Recognition of an Asp23/Gls24 family protein by a designed minibinder

The surface covered by the binder on this Asp23/Gls24 family protein from Anaerococcus combined an exposed strand edge with neighbouring helices, whose nonpolar side chains lay among polar and charged ones. All structures and effects described here came from computational assessment of the interface, and none from experiment.

Target sequence: MANNFRNGQVRIANEILDQLAIRASEEINGVHTPQANDNKLNISQNGPKSTVSQVDGKLHVNLIVNLDKNVNVKKTVKDIQENVVRVIESMTGLRVSRVNVDVPKLVF

Starting binder, 78 residues: MMSKREITREQARLLRRIISLAMRLVDVPRSSSEARRLRREIRRASRRFLRLGVIPGSLEVENKKGRVVTVAFRRAGQ

Computed backbone of the complex, before any changes:
Amino acid sequence: MANNFRNGQVRIANEILDQLAIRASEEINGVHTPQANDNKLNISQNGPKSTVSQVDGKLHVNLIVNLDKNVNVKKTVKDIQENVVRVIESMTGLRVSRVNVDVPKLVF
Amino acid sequence: MMSKREITREQARLLRRIISLAMRLVDVPRSSSEARRLRREIRRASRRFLRLGVIPGSLEVENKKGRVVTVAFRRAGQ
């Protein structure tokens, strides 16, 4: 059930939420992740970036990702947005009201 | 070895479990046997969460009486 109980509240540090958004974005084919040792959190520090804020009890996610040059950008962005919502809402019980995805460049 | 997707899913499952345990812990007496058991379970889940990757941060659970349980995530030496 939700993390906002009638008898209490749950507060999650934005850093945890940022990392989950980054991980969710990395699940989508075409999202560029720098090569490094597999499965270390340090890999995500060189790839997608996220800022999560809480506004009026809902989450706003701002992502910066680079995409492979051959992907359908609009579809890939939509897939990122949907997966980020799915992962964060299932984990936290908070509603995600906005996922902005900025794609500054396409990479080989 | 787990895929990135499997790692993300397992991290989410562990975080949900840690939140659930903290919610129970905040409402039991601090010196009770149930509190000791819940703290042990939180430690176990937190260690696995950290082994899947370093996610710095914390979470807090507060009850109506203002009592707070905080779970912090950091790897030593990283």
């Amino acid at each position: 059930m939700a993390n906002n109980f009638r008898n209490g509240q749950v507060r999650i540090a934005n850093e945890i939420l940022d990392q989950l958004a980054i991980r969710a974005s990395e699940e989508i084919n075409g999202v560029h992740t720098p090569q490094a040792n597999d499965n270390k959190l340090n890999i995500s520090q060189n790839g997608p970036k996220s800022t999560v804020s809480q506004v009026d009890g809902k989450l706003h996610v701002n992502l910066i990702v680079n995409l492979d040059k051959n992907v359908n950008v609009k579809k890939t962005v939509k897939d990122i947005q949907e997966n980020v919502v799915r992962v964060i809402e299932s984990m936290t019980g908070l509603r995600v009201s906005r996922v902005n995805v900025d794609v500054p460049k396409l990479v080989f | 070895m787990m895929s990135k997707r499997e790692i993300t899913r397992e991290q989410a499952r562990l975080l949900r479990r840690i939140i659930s345990l903290a919610m129970r812990l905040v409402d039991v007496p601090r010196s009770s046997s149930e509190a000791r058991r819940l703290r042990r379970e939180i430690r176990r889940a937190s260690r696995r969460f950290l082994r899947l990757g370093v996610i710095p941060g914390s979470l807090e659970v507060e009850n109506k009486k203002g009592r707070v349980v905080t779970v912090a995530f950091r790897r030593a030496g990283q």

At the outset, binder Ser58, Glu60 and Glu62 made backbone hydrogen bonds along the strand edge with target Ala13, Arg11 and Gln9, and both glutamates formed salt bridges with that arginine. The binder's first helix lay against target Val10, Glu27, Val87, Ser90 and Met91, while its loop residue Ile55 met target Ile16 and Gln19. Each mutant was compared with its parent, the best design up to that point.

Changing Ala12 to Gly, Ile19 to Met and Glu62 to Phe gave a poorer predicted binder, with no reliable placement on the target. In the parent, the two helix residues had rested on target Met91 and Val10. Glycine tends to destabilize helices, and phenylalanine cannot form a salt bridge with target Arg11, but no single cause was isolated.

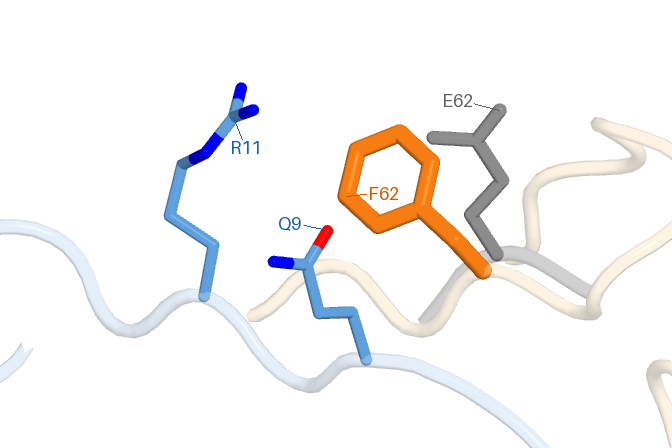
Glu62 to Phe is shown with the old side chain gray, the new one orange, and target Gln9 and Arg11 blue. The close-ups each come from a single predicted structure, whose polar contacts are dashed; the description keeps to bonds found in a majority of the models.

With Arg16 to Gln, Val54 to Met and Ser58 to Ala, predicted binding was about the same, and the parent was kept. Binder Arg16 had leaned on target Ser90 and Met91, Val54 had lacked a steady partner, and Ser58 had bonded through its backbone. The mutant's position was too uncertain to show what the replacements did.

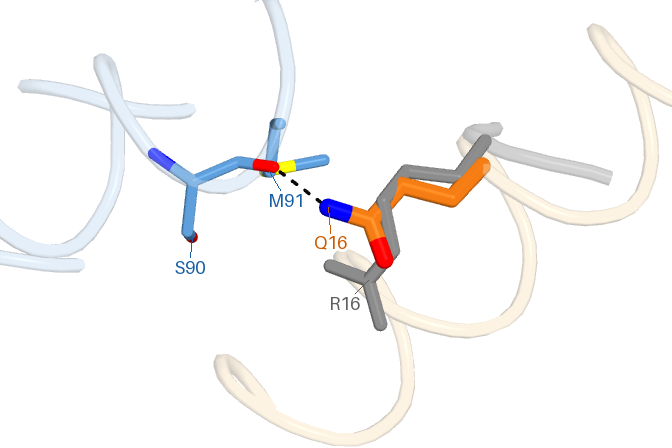
Arg16 to Gln is shown beside target Ser90 and Met91.

The mutant combining Arg9 to Met, Ile55 to Phe and Val61 to Pro was a poorer predicted binder and could not be placed with confidence. Binder Arg9 had made no steady contact, and Val61 had only grazed the target. Proline may have distorted the pairing strand, or phenylalanine may have fitted badly against target Ile16 and Gln19.

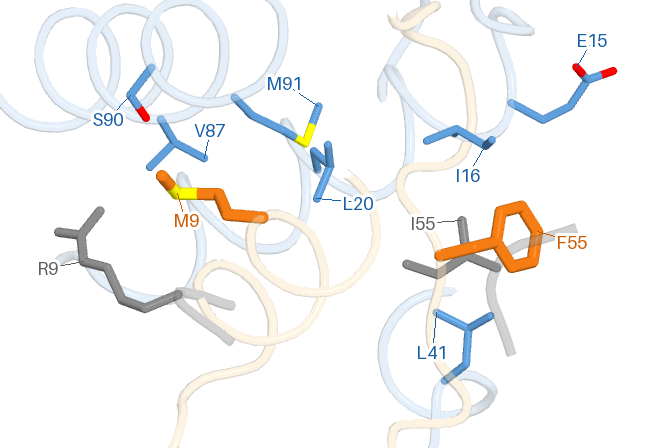
Ile55 to Phe and Arg9 to Met are overlaid on the parent's pose, with target residues including Ile16, Leu20 and Met91.

Leu15 to Met, Ile55 to Lys and Gly57 to Ser together made a poorer predicted binder, again without a dependable pose. Binder Leu15 had met target Met91, and Gly57 had brushed target Ala13 and Ile16. Bringing a charged lysine near that nonpolar isoleucine was one possible cost.

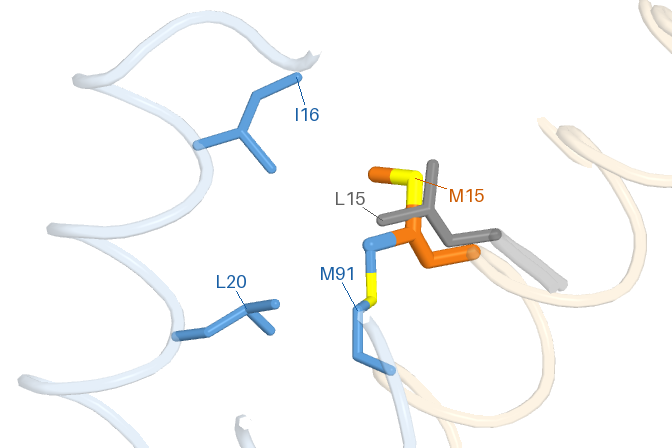
Leu15 to Met is shown with target Ile16, Leu20 and Met91.

Changing Lys4 to Asn, Gly53 to Tyr and Ser58 to Leu yielded a poorer predicted binder whose placement was unresolved. Of these positions, only Ser58 had held a steady contact, its backbone bond to target Ala13. Losing a flexible loop glycine may have mattered, but the contacts did not settle this.

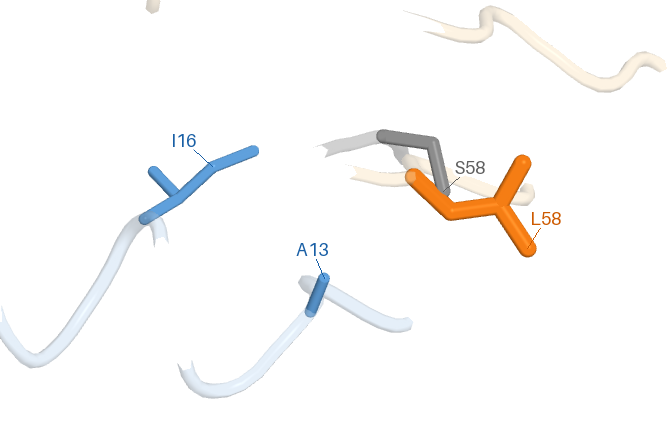
Ser58 to Leu is shown beside target Ala13 and Ile16.

Thr8 to Leu with Val54 to Met produced a better predicted binder, which became the parent. In the first helix, threonine had touched target Val87, whereas leucine lay against target Arg23 and Glu27, whose hydrocarbon stems can accommodate a nonpolar neighbour. The new loop methionine just reached target Gln19 and Arg23. The gain came despite loss of the salt bridge from binder Glu62 to target Arg11.

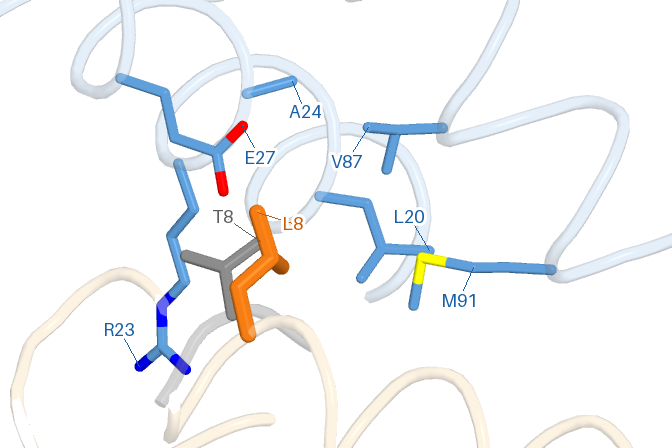
Thr8 to Leu is shown among target residues including Arg23, Glu27 and Val87.

Ser58 to Pro alone gave a poorer predicted binder with no trustworthy pose. Serine had paired with the backbone of target Ala13. Proline lacks an amide hydrogen and restricts the chain, so it probably disrupted this end of the strand pairing.

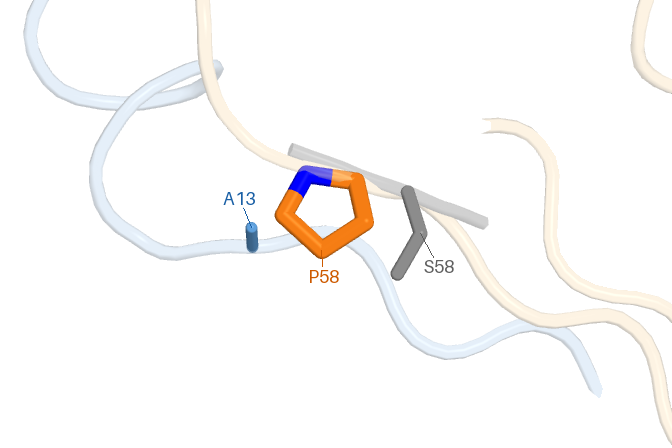
Ser58 to Pro is shown next to target Ala13.

The mutant carrying Leu15 to Met, Met23 to Phe and Ile55 to Pro was a better predicted binder and replaced the parent. Binder Met15 settled against target Met91, which leucine had by then only skimmed. Binder Met23 had lost steady contact, but the broad phenylalanine ring reached target Phe5, Asn7, Gly8 and Val10. The proline kept contact with target Gln19 and added Glu15, while binder Lys64 gained a hydrogen bond to the backbone of target Arg6. Any of the changes could have contributed.

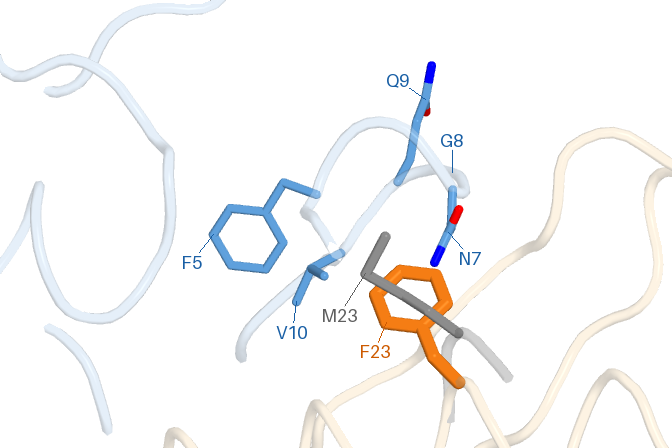
Met23 to Phe is shown with target Phe5, Asn7, Gly8, Gln9 and Val10.

Gln11 to Leu, Arg30 to Pro and Ser33 to Arg made a far better predicted binder, and all were carried forward. Leucine packed against target Arg23, which glutamine had scarcely touched, and binder Ile19 gained contact with target Thr92. Binder positions 30 and 33, in a loop and the second helix, made no steady contact before or after. Closer nonpolar packing was a plausible reason, though effects on the binder's own fold could not be excluded.

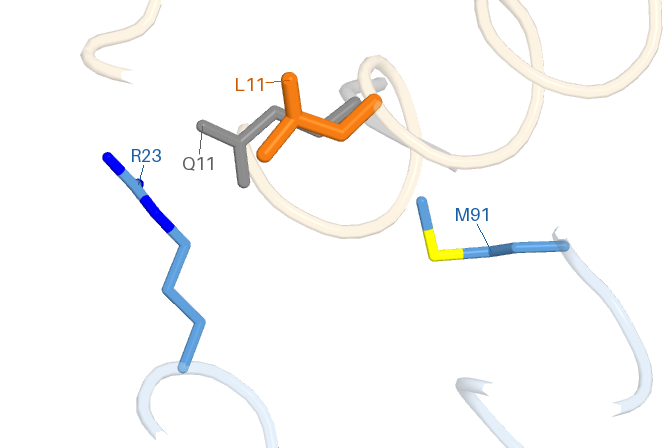
Gln11 to Leu is shown beside target Arg23 and Met91.

Changing Leu8 to Arg resulted in a poorer predicted binder. Arginine formed a salt bridge with target Glu27 and stayed against Val87, and binder Pro55 gained contact with target Ile16. However, this position no longer packed against target Arg23, whose like charge may also have been unfavorable.

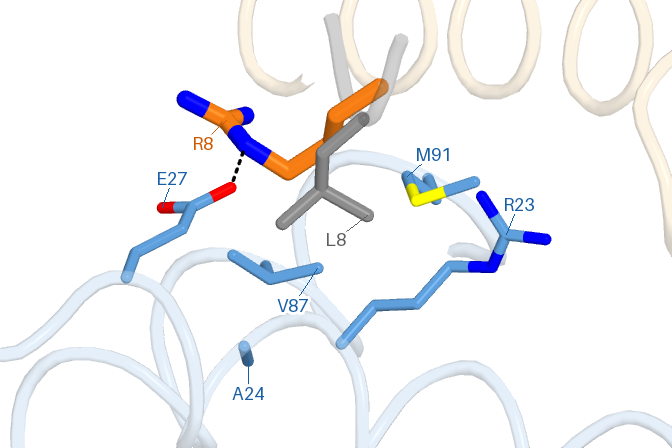
Leu8 to Arg is shown with target residues including Arg23, Glu27 and Val87.

Returning Leu8 to Thr also gave a poorer predicted binder. Threonine hydrogen-bonded to target Glu27 and touched Val87, but it too lost target Arg23. Together, the two mutants suggested that leucine's packing was worth more here than a polar bond to the glutamate.

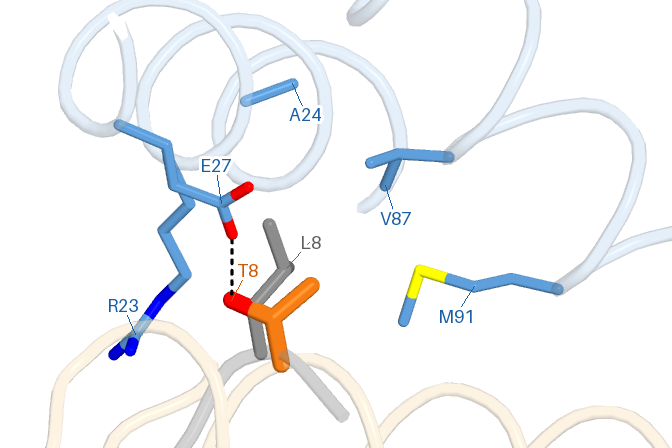
Leu8 to Thr is shown with target residues including Arg23, Glu27 and Val87.

Ser20 to Ala left predicted binding essentially unchanged and was not retained. Neither side chain at this helix position engaged the target steadily. The bond from binder Lys64 to target Arg6 disappeared, apparently at little cost.

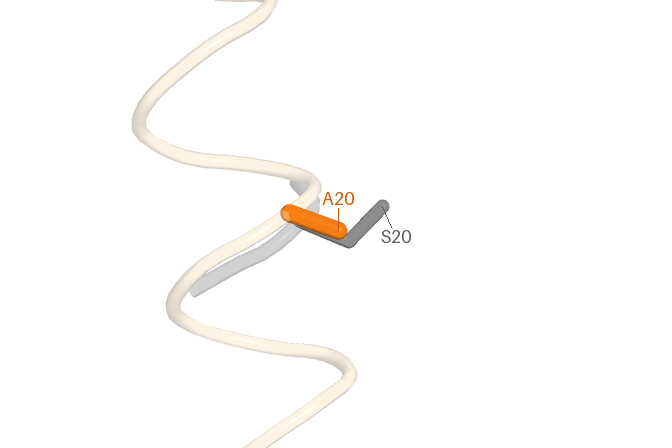
Ser20 to Ala is shown, with no target residue near enough to draw.

With Arg16 to Gln, Pro55 to Lys and Leu59 to Ile, the design became a poorer predicted binder. The shorter glutamine only brushed target Met91, where arginine had packed, and lysine kept target Gln19 but lost Glu15. Isoleucine preserved the strand's contact with target Ile12, so thinner packing at the other two sites seemed the likelier cause.

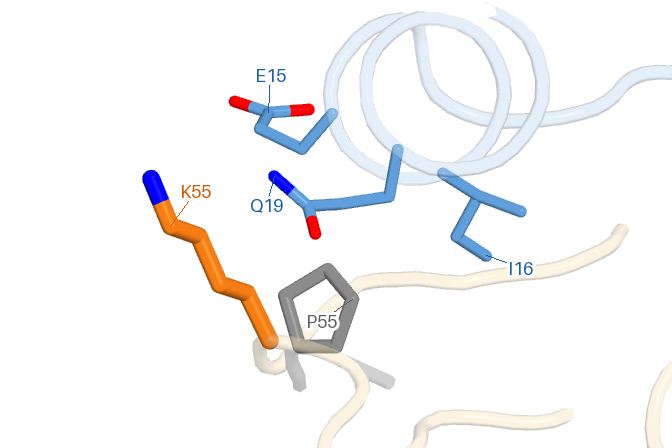
Pro55 to Lys is shown beside target Glu15, Ile16 and Gln19.

The single change Ser46 to Val gave a better predicted binder, which became the parent. Neither residue at this site in the second helix made steady contact with the target, so the contacts did not explain the gain.

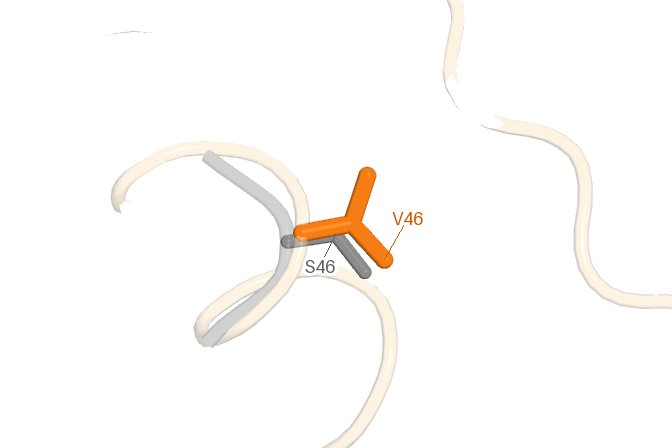
Ser46 to Val is shown, with no target residue near enough to draw.

Met54 to Phe produced a far poorer predicted binder. By this stage the loop methionine lay against target Ile16, Gln19, Leu20 and Arg23, and phenylalanine kept all but the arginine. Target Arg23 also lost its packing with binder Leu11 and its hydrogen bond to the backbone of binder Leu52, while binder Phe49 parted from target Ile16. The rigid ring probably displaced neighbours that flexible methionine had accommodated.

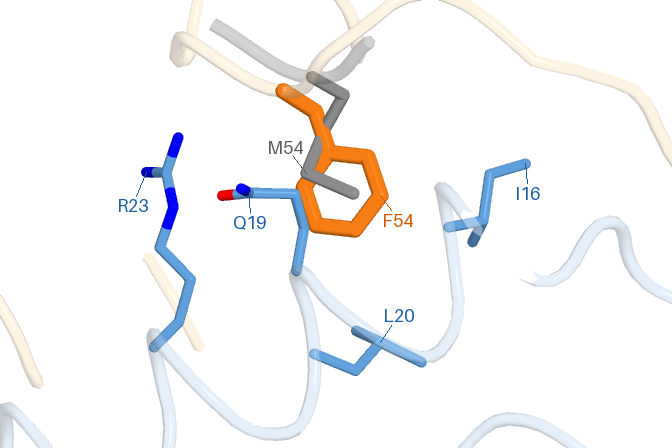
Met54 to Phe is shown among target Ile16, Gln19, Leu20 and Arg23.

Combining Met54 to Ile, Gly57 to Tyr and Glu62 to Trp made a far poorer predicted binder that could not be reliably positioned. The changes put a branched side chain in methionine's place, added bulk near target Ala13 and Ile16, and removed a salt bridge to target Arg11 that the parent had regained. Their separate effects remained unknown.

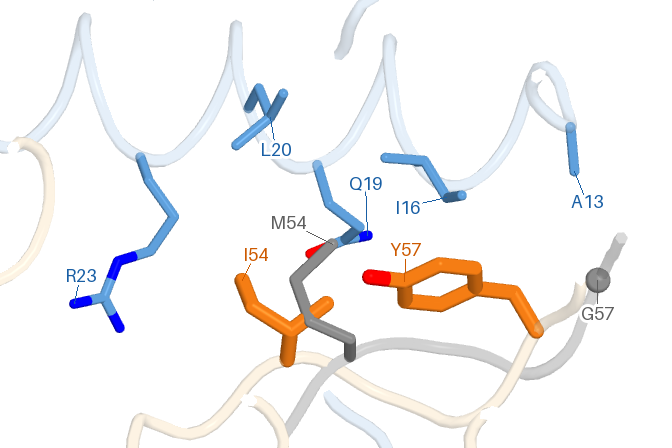
Met54 to Ile and Gly57 to Tyr are shown with target Ala13, Ile16, Gln19, Leu20 and Arg23.

The mutant with Met15 to His, Pro56 to Thr and Lys64 to Ile was a far poorer predicted binder. Histidine touched target Ile12 and traded packing against target Met91 for a hydrogen bond to its backbone. Isoleucine paired with the backbone of target Asn7, replacing lysine's contacts with target Arg6 and Asn7, while binder position 56 stayed marginal. A polar ring in nonpolar surroundings may have been costly, although that change was not tested alone.

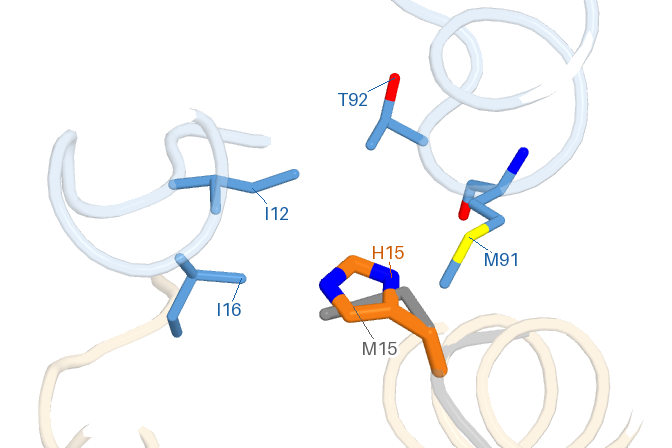
Met15 to His is shown with target Ile12, Ile16, Met91 and Thr92.

The best design overall was the parent established by Ser46 to Val, a far better predicted binder than the start, with a confidently modelled interface. It also carried Leu8, Leu11, Met15, Phe23, Pro30, Arg33, Met54 and Pro55.

Final sequence: MMSKREILRELARLMRRIISLAFRLVDVPPSSREARRLRREIRRAVRRFLRLGMPPGSLEVENKKGRVVTVAFRRAGQ

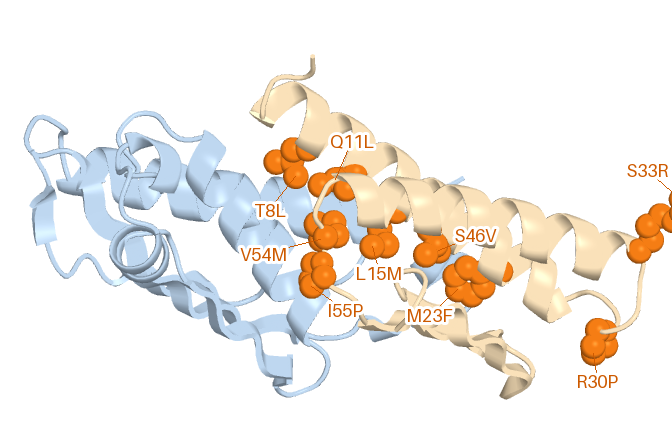
The final complex is shown with the target pale blue, the binder pale orange and side chains differing from the start as orange spheres.

The predictions favored a binder that paired with the target's strand edge through positions 58, 60 and 62, with glutamates at the latter two facing target Arg11. Along the first helix, they favored leucines at 8 and 11 against target Arg23, methionine at 15 with Ala12 and Arg16 around target Met91, and Ile19 and Phe23 over target Val10. In the binder's loop, they favored flexible methionine at 54 against target Ile16, Leu20 and Arg23, followed by proline at 55. Away from the interface, valine was preferred to serine at 46.

Among contacting residues, single changes directly supported binder Leu8, Met54 and Ser58, while the others rested on combined changes or modelled contacts. The clearest things to avoid were proline at 58, phenylalanine at 54, and arginine or threonine at 8, where a new polar bond did not appear to repay the loss of nonpolar packing.